The target is a nucleotidyltransferase domain protein from Carboxydothermus.

Target sequence: MVPYSEKDIIEQREWLKKRQKRQEEEQKILREEALSKAQEIAEFIREKYGVKDVYLFGSLADENAFFTPISDIDIFIAGKIEGSFFKLVAECVDLAVPFQVHIVLEEDAPASLVEKVYREGKKL

Starting nanobody, numbered sequentially along the chain: QVQLVESGGGLVQAGDSLRLACAASGITISNYDMGWFRQAPGKEREYIARINRVIGYPYYADSVKGRYTISRDNAKNTAYLQMNSLKPEDTANYYCAANSKGLGTKDESYYDYWGQGTQVTVSS

Backbone model:
């Protein structure tokens, strides 16, 4: 085992600190891009499908949760839509690229999820 | 060699309309989110509008919403910006740009290709 100097320790700490800061910046950018995409999807849903309110839930809505490249954009649609839900989902999937999206219509949602979204969800 | 060429700018009166065109070569515009930005003298370049590459849905900055219409003609490989009810504050150099990733769609640094710009001057 090679003993390491005070200089070696300092250099390793600075390298780790710089790497950590870079990772934090990358995660922040990814989250901002996902939030921006969520807003665009919500606007599309409201305008094309006649919905008043669209909510964000899941990890993207939780300030304390990590949002990773494999995380879904979780969208809750309040009330009823005008048109085909199946078509709406297909269009939202296309709009969401490169992110994945999960769309929940209020009438199809478990009561516990509905209550949680209205309590903790982020209105888009 | 990729080239975006804007046209249709000029000097007009407040309340007038103009239609800008962005003819693309070296790319197929249906593979890109096509966007319009503008830059007034001494100001930073401002996002105005874009059209989603997959479903062709338009998005607008608040400053122009209701007055501007973005569209595309994939057969002519050309994007358009119809500008109605022009105001002196719309005076700017207008740029067409192409975004391949669908990310950072309001952020000019995410756009891969840019035109040279076309000047629009609106007198009171």
């Amino acid at each position: 085992m090679v003993p390491y100097s005070e200089k070696d320790i300092i250099e390793q700490r600075e390298w780790l600190k710089k790497r950590q800061k870079r990772q934090e910046e990358e995660q922040k950018i990814l989250r901002e891009e996902a939030l921006s995409k969520a807003q665009e999807i919500a606007e599309f849903i409201r305008e094309k499908y006649g919905v008043k309110d669209v909510y964000l839930f899941g990890s993207l809505a939780d300030e304390n949760a990590f949002f990773t490249p494999i995380s879904d954009i979780d969208i809750f649609i309040a009330g009823k839509i005008e048109g085909s839900f199946f078509k709406l989902v297909a269009e939202c999937v296309d709009l969401a690229v490169p992110f994945q999206v999960h769309i929940v219509l209020e009438e199809d949602a478990p009561a516990s999820l509905v209550e949680k979204v209205y309590r903790e969800g982020k209105k888009l | 060699q990729v080239q975006l060429v804007e046209s249709g700018g000029g000097l007009v009166q407040a309340g007038d309309s103009l239609r800008l065109a962005c003819a693309a070569s070296g790319i197929t515009i249906s593979n890109y989110d096509m966007g319009w930005f503008r830059q007034a003298p001494g100001k930073e370049r401002e996002y105005i509008a874009r059209i989603n590459r997959v479903i062709g849905y338009p998005y607008y900055a608040d400053s122009v919403k209701g007055r501007y219409t973005i569209s595309r003609d994939n057969a002519k490989n050309t994007a358009y910006l119809q500008m109605n009810s022009l105001k002196p504050e719309d005076t700017a150099n207008y740029y067409c740009a192409a975004n391949s990733k669908g990310l950072g769609t309001k952020d000019e640094s995410y756009y891969d290709y840019w035109g040279q710009g076309t000047q629009v001057t609106v007198s009171s």

Every structure and every effect on binding described here comes from computational prediction, not from measurement.

## Variant 1: Y110D

The first mutation, Y110D, replaces a tyrosine in the nanobody's CDR3 that packs against the target's E33 and hydrogen-bonds to it. The result is a large predicted loss, and the starting nanobody remains the working design. The variant cannot be placed reliably on the target, so its contacts are unknown. Aspartate probably suits the site poorly because it removes the ring and brings a negative charge toward a glutamate.

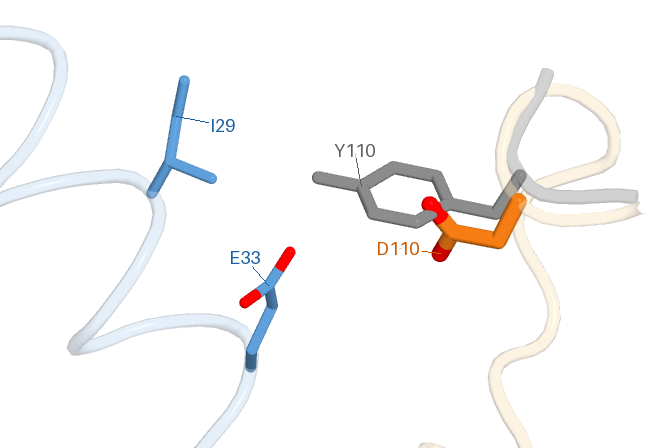
Y110D is overlaid on the earlier pose near the target's I29 and E33, with the old side chain in gray, the new one in orange and target residues in blue. Dashes in these pictures mark polar contacts in a single prediction; the description keeps to bonds found in a majority of the models.

## Variant 2: Y57N+L103I

Y57N+L103I alters two loops. In CDR2, Y57 rests on the target's F44 and hydrogen-bonds to E47, while L103 in CDR3 lies against the target's E33, P98 and F99. The pair is predicted to weaken binding sharply and is discarded. No dependable binding mode emerges. Asparagine offers F44 no aromatic surface, and isoleucine branches closer to the backbone than leucine, so either could disturb the fit.

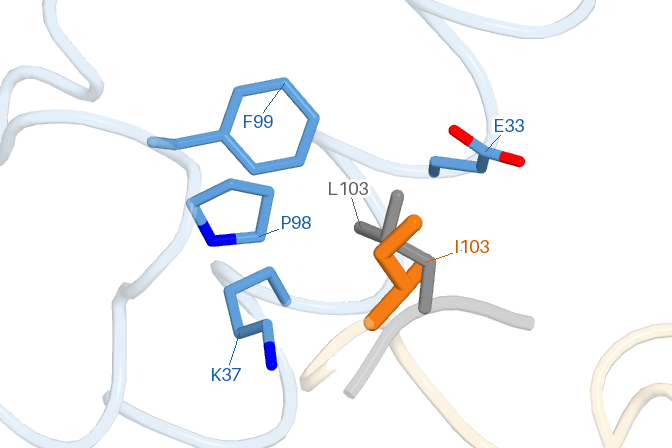
L103I is superimposed on the earlier pose beside the target's E33, K37, P98 and F99.

## Variant 3: N52F+I55Y

N52F+I55Y puts aromatic rings at two CDR2 positions. Both original residues touch the target's L95, and I55 also meets F44. This variant comes out far behind in the prediction and is dropped. Its position on the target is uncertain. The rings may crowd the space around L95, although their separate effects cannot be told apart.

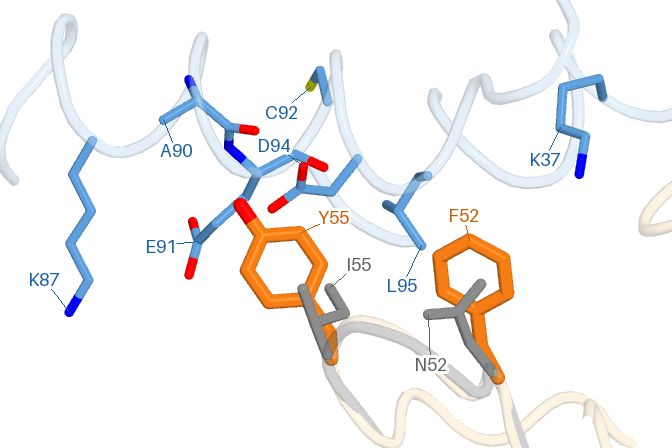
N52F+I55Y is overlaid on the earlier pose near target residues including K37, E91, D94 and L95.

## Variant 4: R50L+I55D

In R50L+I55D, the nanobody gives up the salt bridge from R50 in CDR2 to the target's E40, along with the isoleucine that contacts F44 and L95. The combination is expected to hurt badly and is not kept. The complex is too uncertain to interpret, but both mutations look chemically unfavorable: leucine cannot pair with a carboxylate, and aspartate is costly to bury against hydrophobic side chains.

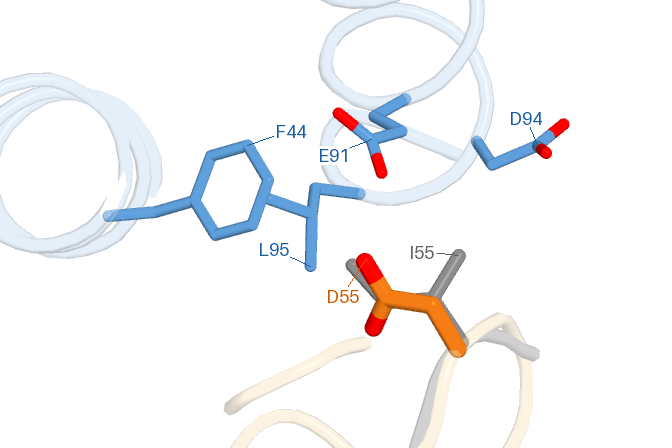
I55D is shown on the earlier pose with the target's F44, E91, D94 and L95.

## Variant 5: Y59R

Y59R changes a CDR2 tyrosine that lies across the target's E40 and E43 and hydrogen-bonds to the backbone of E40. It gives a predicted loss, clear but milder than the preceding ones, and the working design stands. No trustworthy arrangement is found. Arginine might seem a natural partner for these glutamates, but its charge apparently does not compensate for the tyrosine's flat ring and hydroxyl.

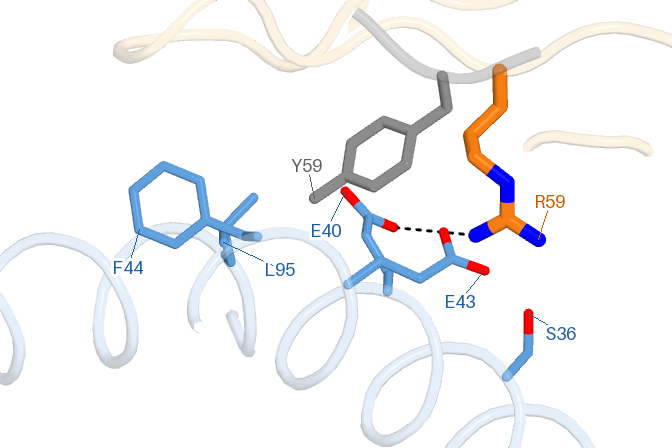
Y59R is shown with the target's S36, E40, E43, F44 and L95.

## Variant 6: I55W

I55W enlarges the CDR2 side chain that sits against the target's F44 and L95. Binding is predicted to weaken greatly, so isoleucine stays. The variant's docking is unresolved. Since tryptophan is also hydrophobic, the likely difficulty is shape, with a broad, rigid indole replacing a compact aliphatic group.

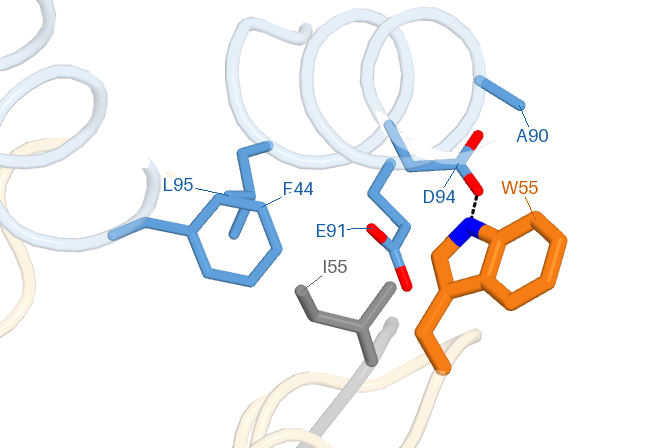
I55W appears beside the target's F44, A90, E91, D94 and L95.

## Variant 7: R50L

R50L is now made alone, removing the arginine that pairs with the target's E40. The predicted loss is large, again without a credible model of the complex, and the mutation is rejected. E40 probably needs a positive partner at this position. Because R50L could account for the result of variant 4 by itself, that variant says little about I55D.

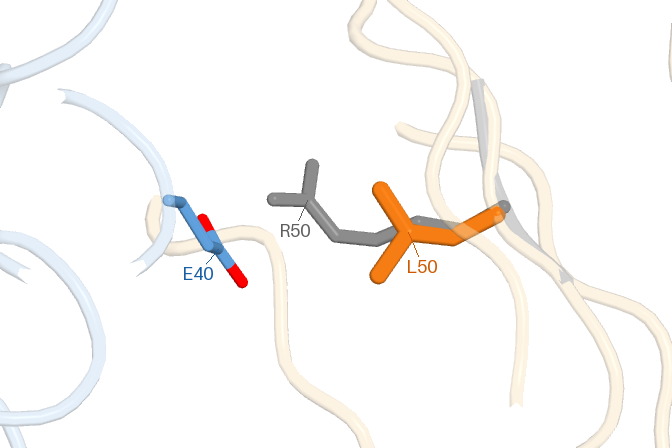
R50L is superimposed on the earlier pose next to the target's E40.

## Variant 8: Y59W+L103A

Y59W+L103A enlarges the tyrosine over the target's E40 and E43 and shortens the leucine against E33, P98 and F99. Together they are expected to hurt severely, and neither is retained. The prediction settles on no clear orientation. Tryptophan lacks the tyrosine hydroxyl and alanine gives up most of the leucine's packing surface, so either mutation may be responsible.

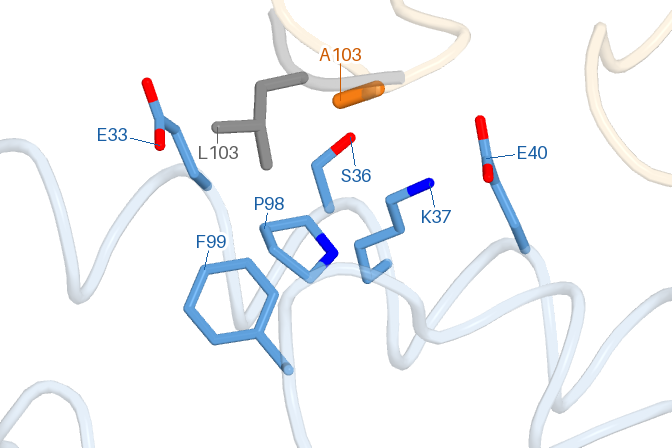
L103A is shown with the target's E33, S36, K37, E40, P98 and F99.

## Variant 9: R50K

R50K substitutes lysine for the arginine that forms a salt bridge with the target's E40. The variant comes out ahead in the prediction and becomes the working design. K50 keeps the salt bridge, which, taken with R50L, suggests that positive charge is the essential feature. The contacts do not explain lysine's advantage, though its smaller charged group may fit more easily.

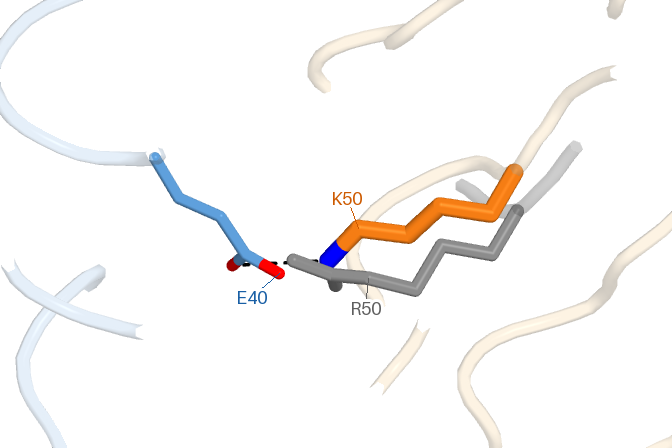
R50K is shown facing the target's E40.

## Variant 10: V54I+Y57R

V54I+Y57R extends the CDR2 valine that touches the target's D94 and replaces the tyrosine that contacts F44 and E47. Relative to the R50K design, the pair is predicted to weaken binding substantially and is set aside. Its contacts cannot be assigned with confidence. Arginine could in principle pair with E47, but may be a poor substitute for a ring against F44; the added bulk at position 54 could also contribute.

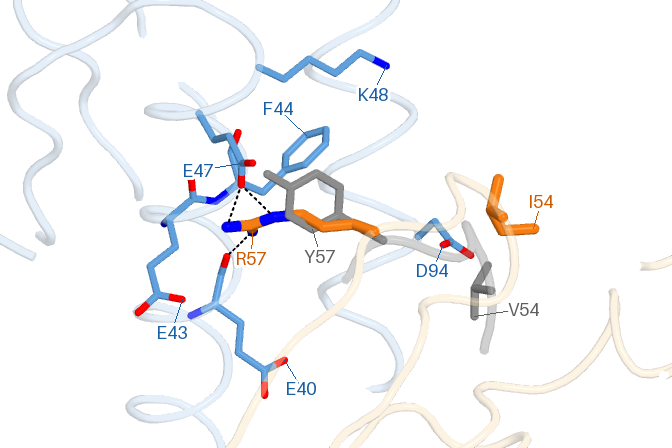
V54I+Y57R appears with the target's E40, E43, F44, E47, K48 and D94.

## Variant 11: I55L+Y110E

I55L+Y110E reshapes the isoleucine that now contacts the target's F44, D94 and L95, and exchanges the tyrosine that engages E33. A large predicted loss follows, leaving the working design unchanged. No reliable complex is obtained. As with Y110D, an acid near E33 is a plausible cause, so the variant does not establish whether leucine is tolerated at position 55.

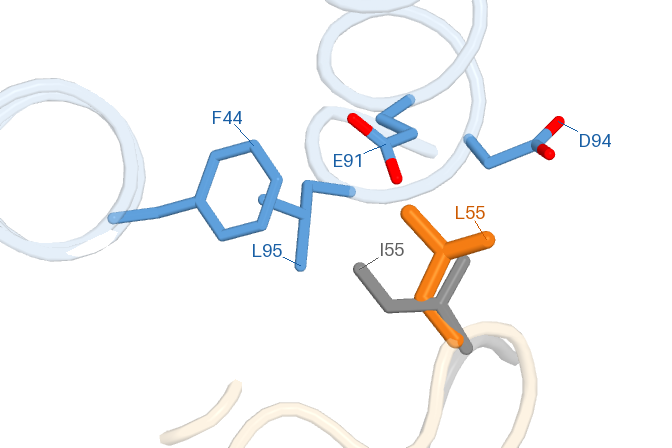
I55L is overlaid on the earlier pose among the target's F44, E91, D94 and L95.

## Variant 12: V54H+Y57F

V54H+Y57F replaces the valine against the target's D94 and removes the hydroxyl from the tyrosine that packs on F44 and hydrogen-bonds to E47. This pair is expected to help, and both mutations join R50K in the working design. H54 still touches D94, while F57 lies against both F44 and E47. The hydrogen bond to E47 thus appears dispensable when the ring is preserved, although the gain cannot be assigned to either mutation alone.

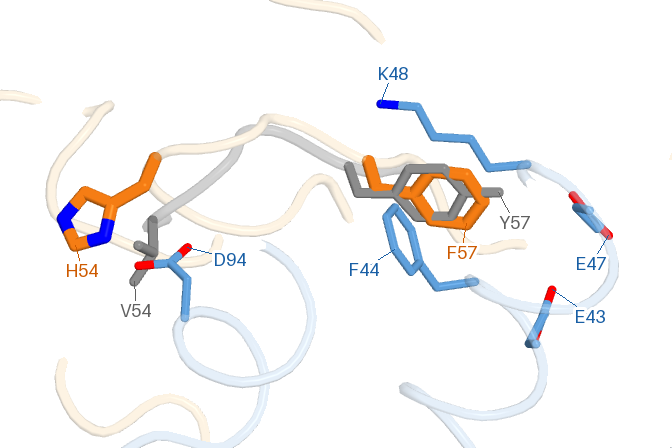
V54H+Y57F is shown with the target's E43, F44, E47, K48 and D94.

## Variant 13: I55V+F57E

I55V+F57E changes two CDR2 residues that share the target's F44, with I55 also touching D94 and L95, and F57 also touching E47. The variant falls far behind in the prediction and is abandoned. Where it would sit is unclear. Valine offers less hydrophobic surface, while glutamate removes the ring and may repel E47, and the two effects could compound.

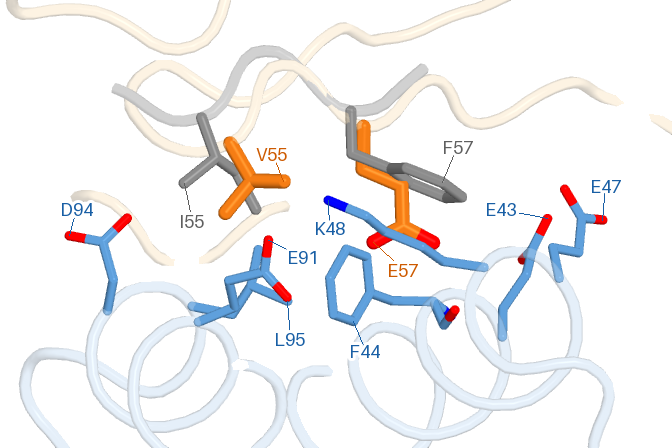
I55V+F57E is superimposed on the earlier pose near target residues including F44, E47, D94 and L95.

## Variant 14: F57T+L103I

F57T+L103I replaces the ring against the target's F44 and E47, together with the leucine that now touches E33 and P98. It is predicted to weaken binding heavily and is not carried forward. The model offers no firm placement. Every variant lacking a ring at position 57 has fared poorly, which suggests that aromatic packing matters there. Each carries a second mutation, however, and L103I is common to this one and variant 2.

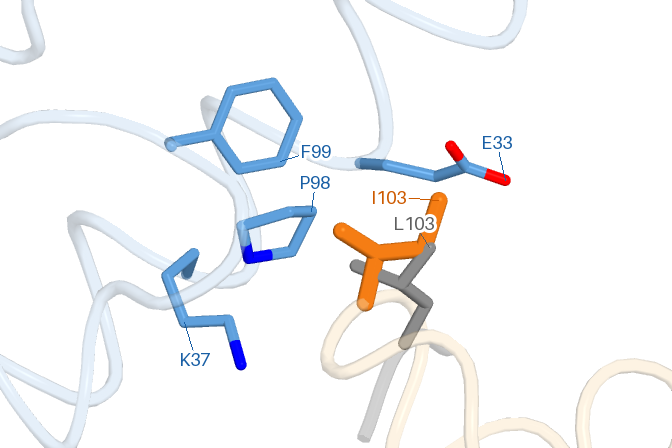
L103I is shown beside the target's E33, K37, P98 and F99.

## Variant 15: H54V+T105H

H54V+T105H restores valine at the position touching the target's D94 and replaces a CDR3 threonine that hydrogen-bonds to E40. The outcome is a predicted gain, and this variant becomes the working design.

V54 keeps the contact with D94. H105 packs against E40, hydrogen-bonds to E43 and makes a backbone hydrogen bond to S36. Elsewhere in the nanobody, G104 gains a backbone hydrogen bond to S36 and N52 a hydrogen bond to E40. Against this, the framework residue K65 loses its salt bridge to E43, and D33 in CDR1 comes close to the like-charged E40. The broader polar network plausibly explains the gain, but the reversion at position 54 may share the credit.

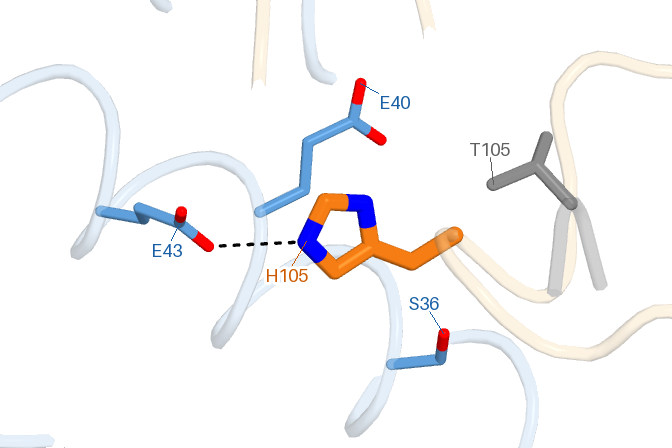
T105H is shown with the target's S36, E40 and E43.

## Variant 16: N52R

N52R lengthens the CDR2 residue that now hydrogen-bonds to the target's E40 while touching L95. It is expected to hurt considerably, so asparagine is retained. R52 still packs on L95 and hydrogen-bonds to the backbone of D94 and L95, but it gives up the bond to E40 and approaches the target's positively charged K37. In CDR3, G104 and H105 lose their bonds to S36, and H105 also loses its bond to E43. Repulsion and added bulk probably unsettle the neighboring loop, outweighing the new hydrogen bonds.

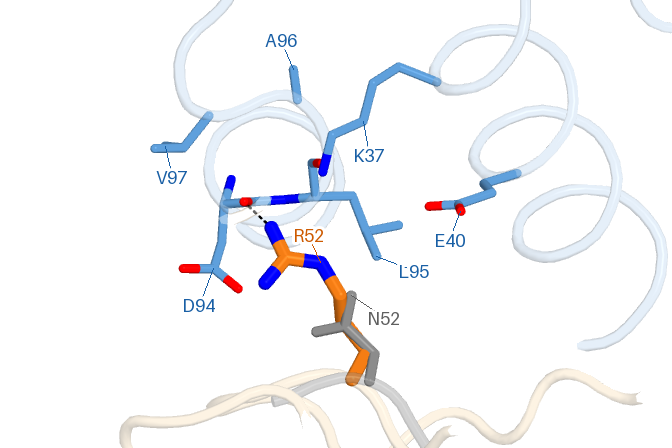
N52R appears among the target's K37, E40, D94, L95, A96 and V97.

## Variant 17: H105K+Y110V

H105K+Y110V alters two CDR3 residues: the histidine that contacts the target's S36, E40 and E43, and the tyrosine that engages E33. The predicted loss is large, and the working design is unchanged. K105 retains only the backbone hydrogen bond to S36, forming no salt bridge with the nearby glutamates. V110 makes no persistent contact with the target, and the nanobody's N52 loses its bond to E40. The missing ring contacts are the likely cause, though the share of each mutation is unknown.

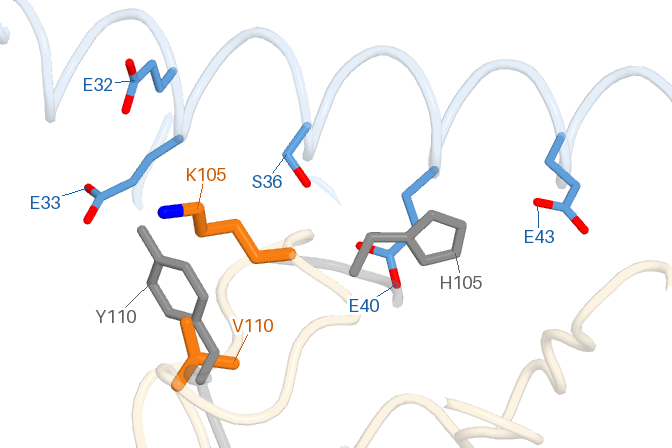
H105K+Y110V is shown with the target's E32, E33, S36, E40 and E43.

## What the predictions favor

The best design overall is variant 15, which differs from the start by R50K+Y57F+T105H. It comes out far ahead of the starting nanobody in the prediction, and its interface is modelled with confidence.

Final sequence: QVQLVESGGGLVQAGDSLRLACAASGITISNYDMGWFRQAPGKEREYIAKINRVIGFPYYADSVKGRYTISRDNAKNTAYLQMNSLKPEDTANYYCAANSKGLGHKDESYYDYWGQGTQVTVSS

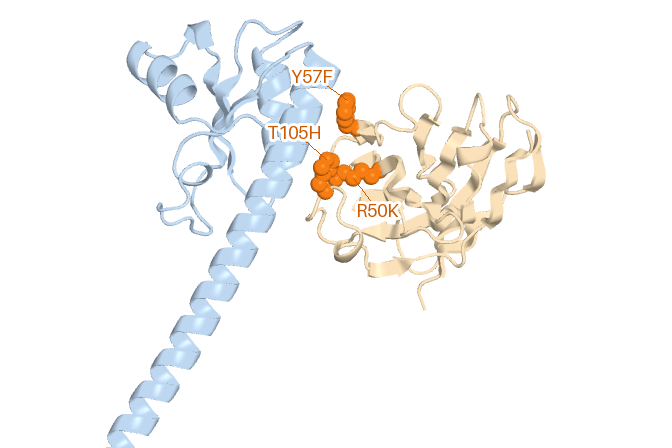
The final complex is shown with the target in pale blue, the nanobody in pale orange and the side chains that differ from the start as orange spheres.

The target presents a largely helical, glutamate-rich surface centered on E40, beside a hydrophobic patch formed by F44 and L95. Around E40, the predictions favor a positive charge at nanobody position 50, preferably lysine, a short polar residue at 52 and tyrosine at 59. Histidine at 105 accompanies a network linking CDR3 to the target's S36, E40 and E43. In the final model, the nanobody's K65 and K106 also pair with E47 and E43, respectively.

At the hydrophobic patch, the favored arrangement is a compact isoleucine at 55 and an aromatic ring at 57, whose hydroxyl is unnecessary. Position 54 accommodates valine or histidine against D94. At the target's E33, tyrosine at 110 is preferred, and leucine at 103 is best retained, although it is only ever changed alongside another residue.

The predictions argue against removing the charge at 50, placing bulky rings at 55 or bringing acids toward the target's glutamates. They also discourage adding positive charge merely because the surface is acidic: arginine at 59 or 52 is predicted to weaken binding, probably because it sacrifices a well-fitted ring in the first case and approaches the target's K37 in the second.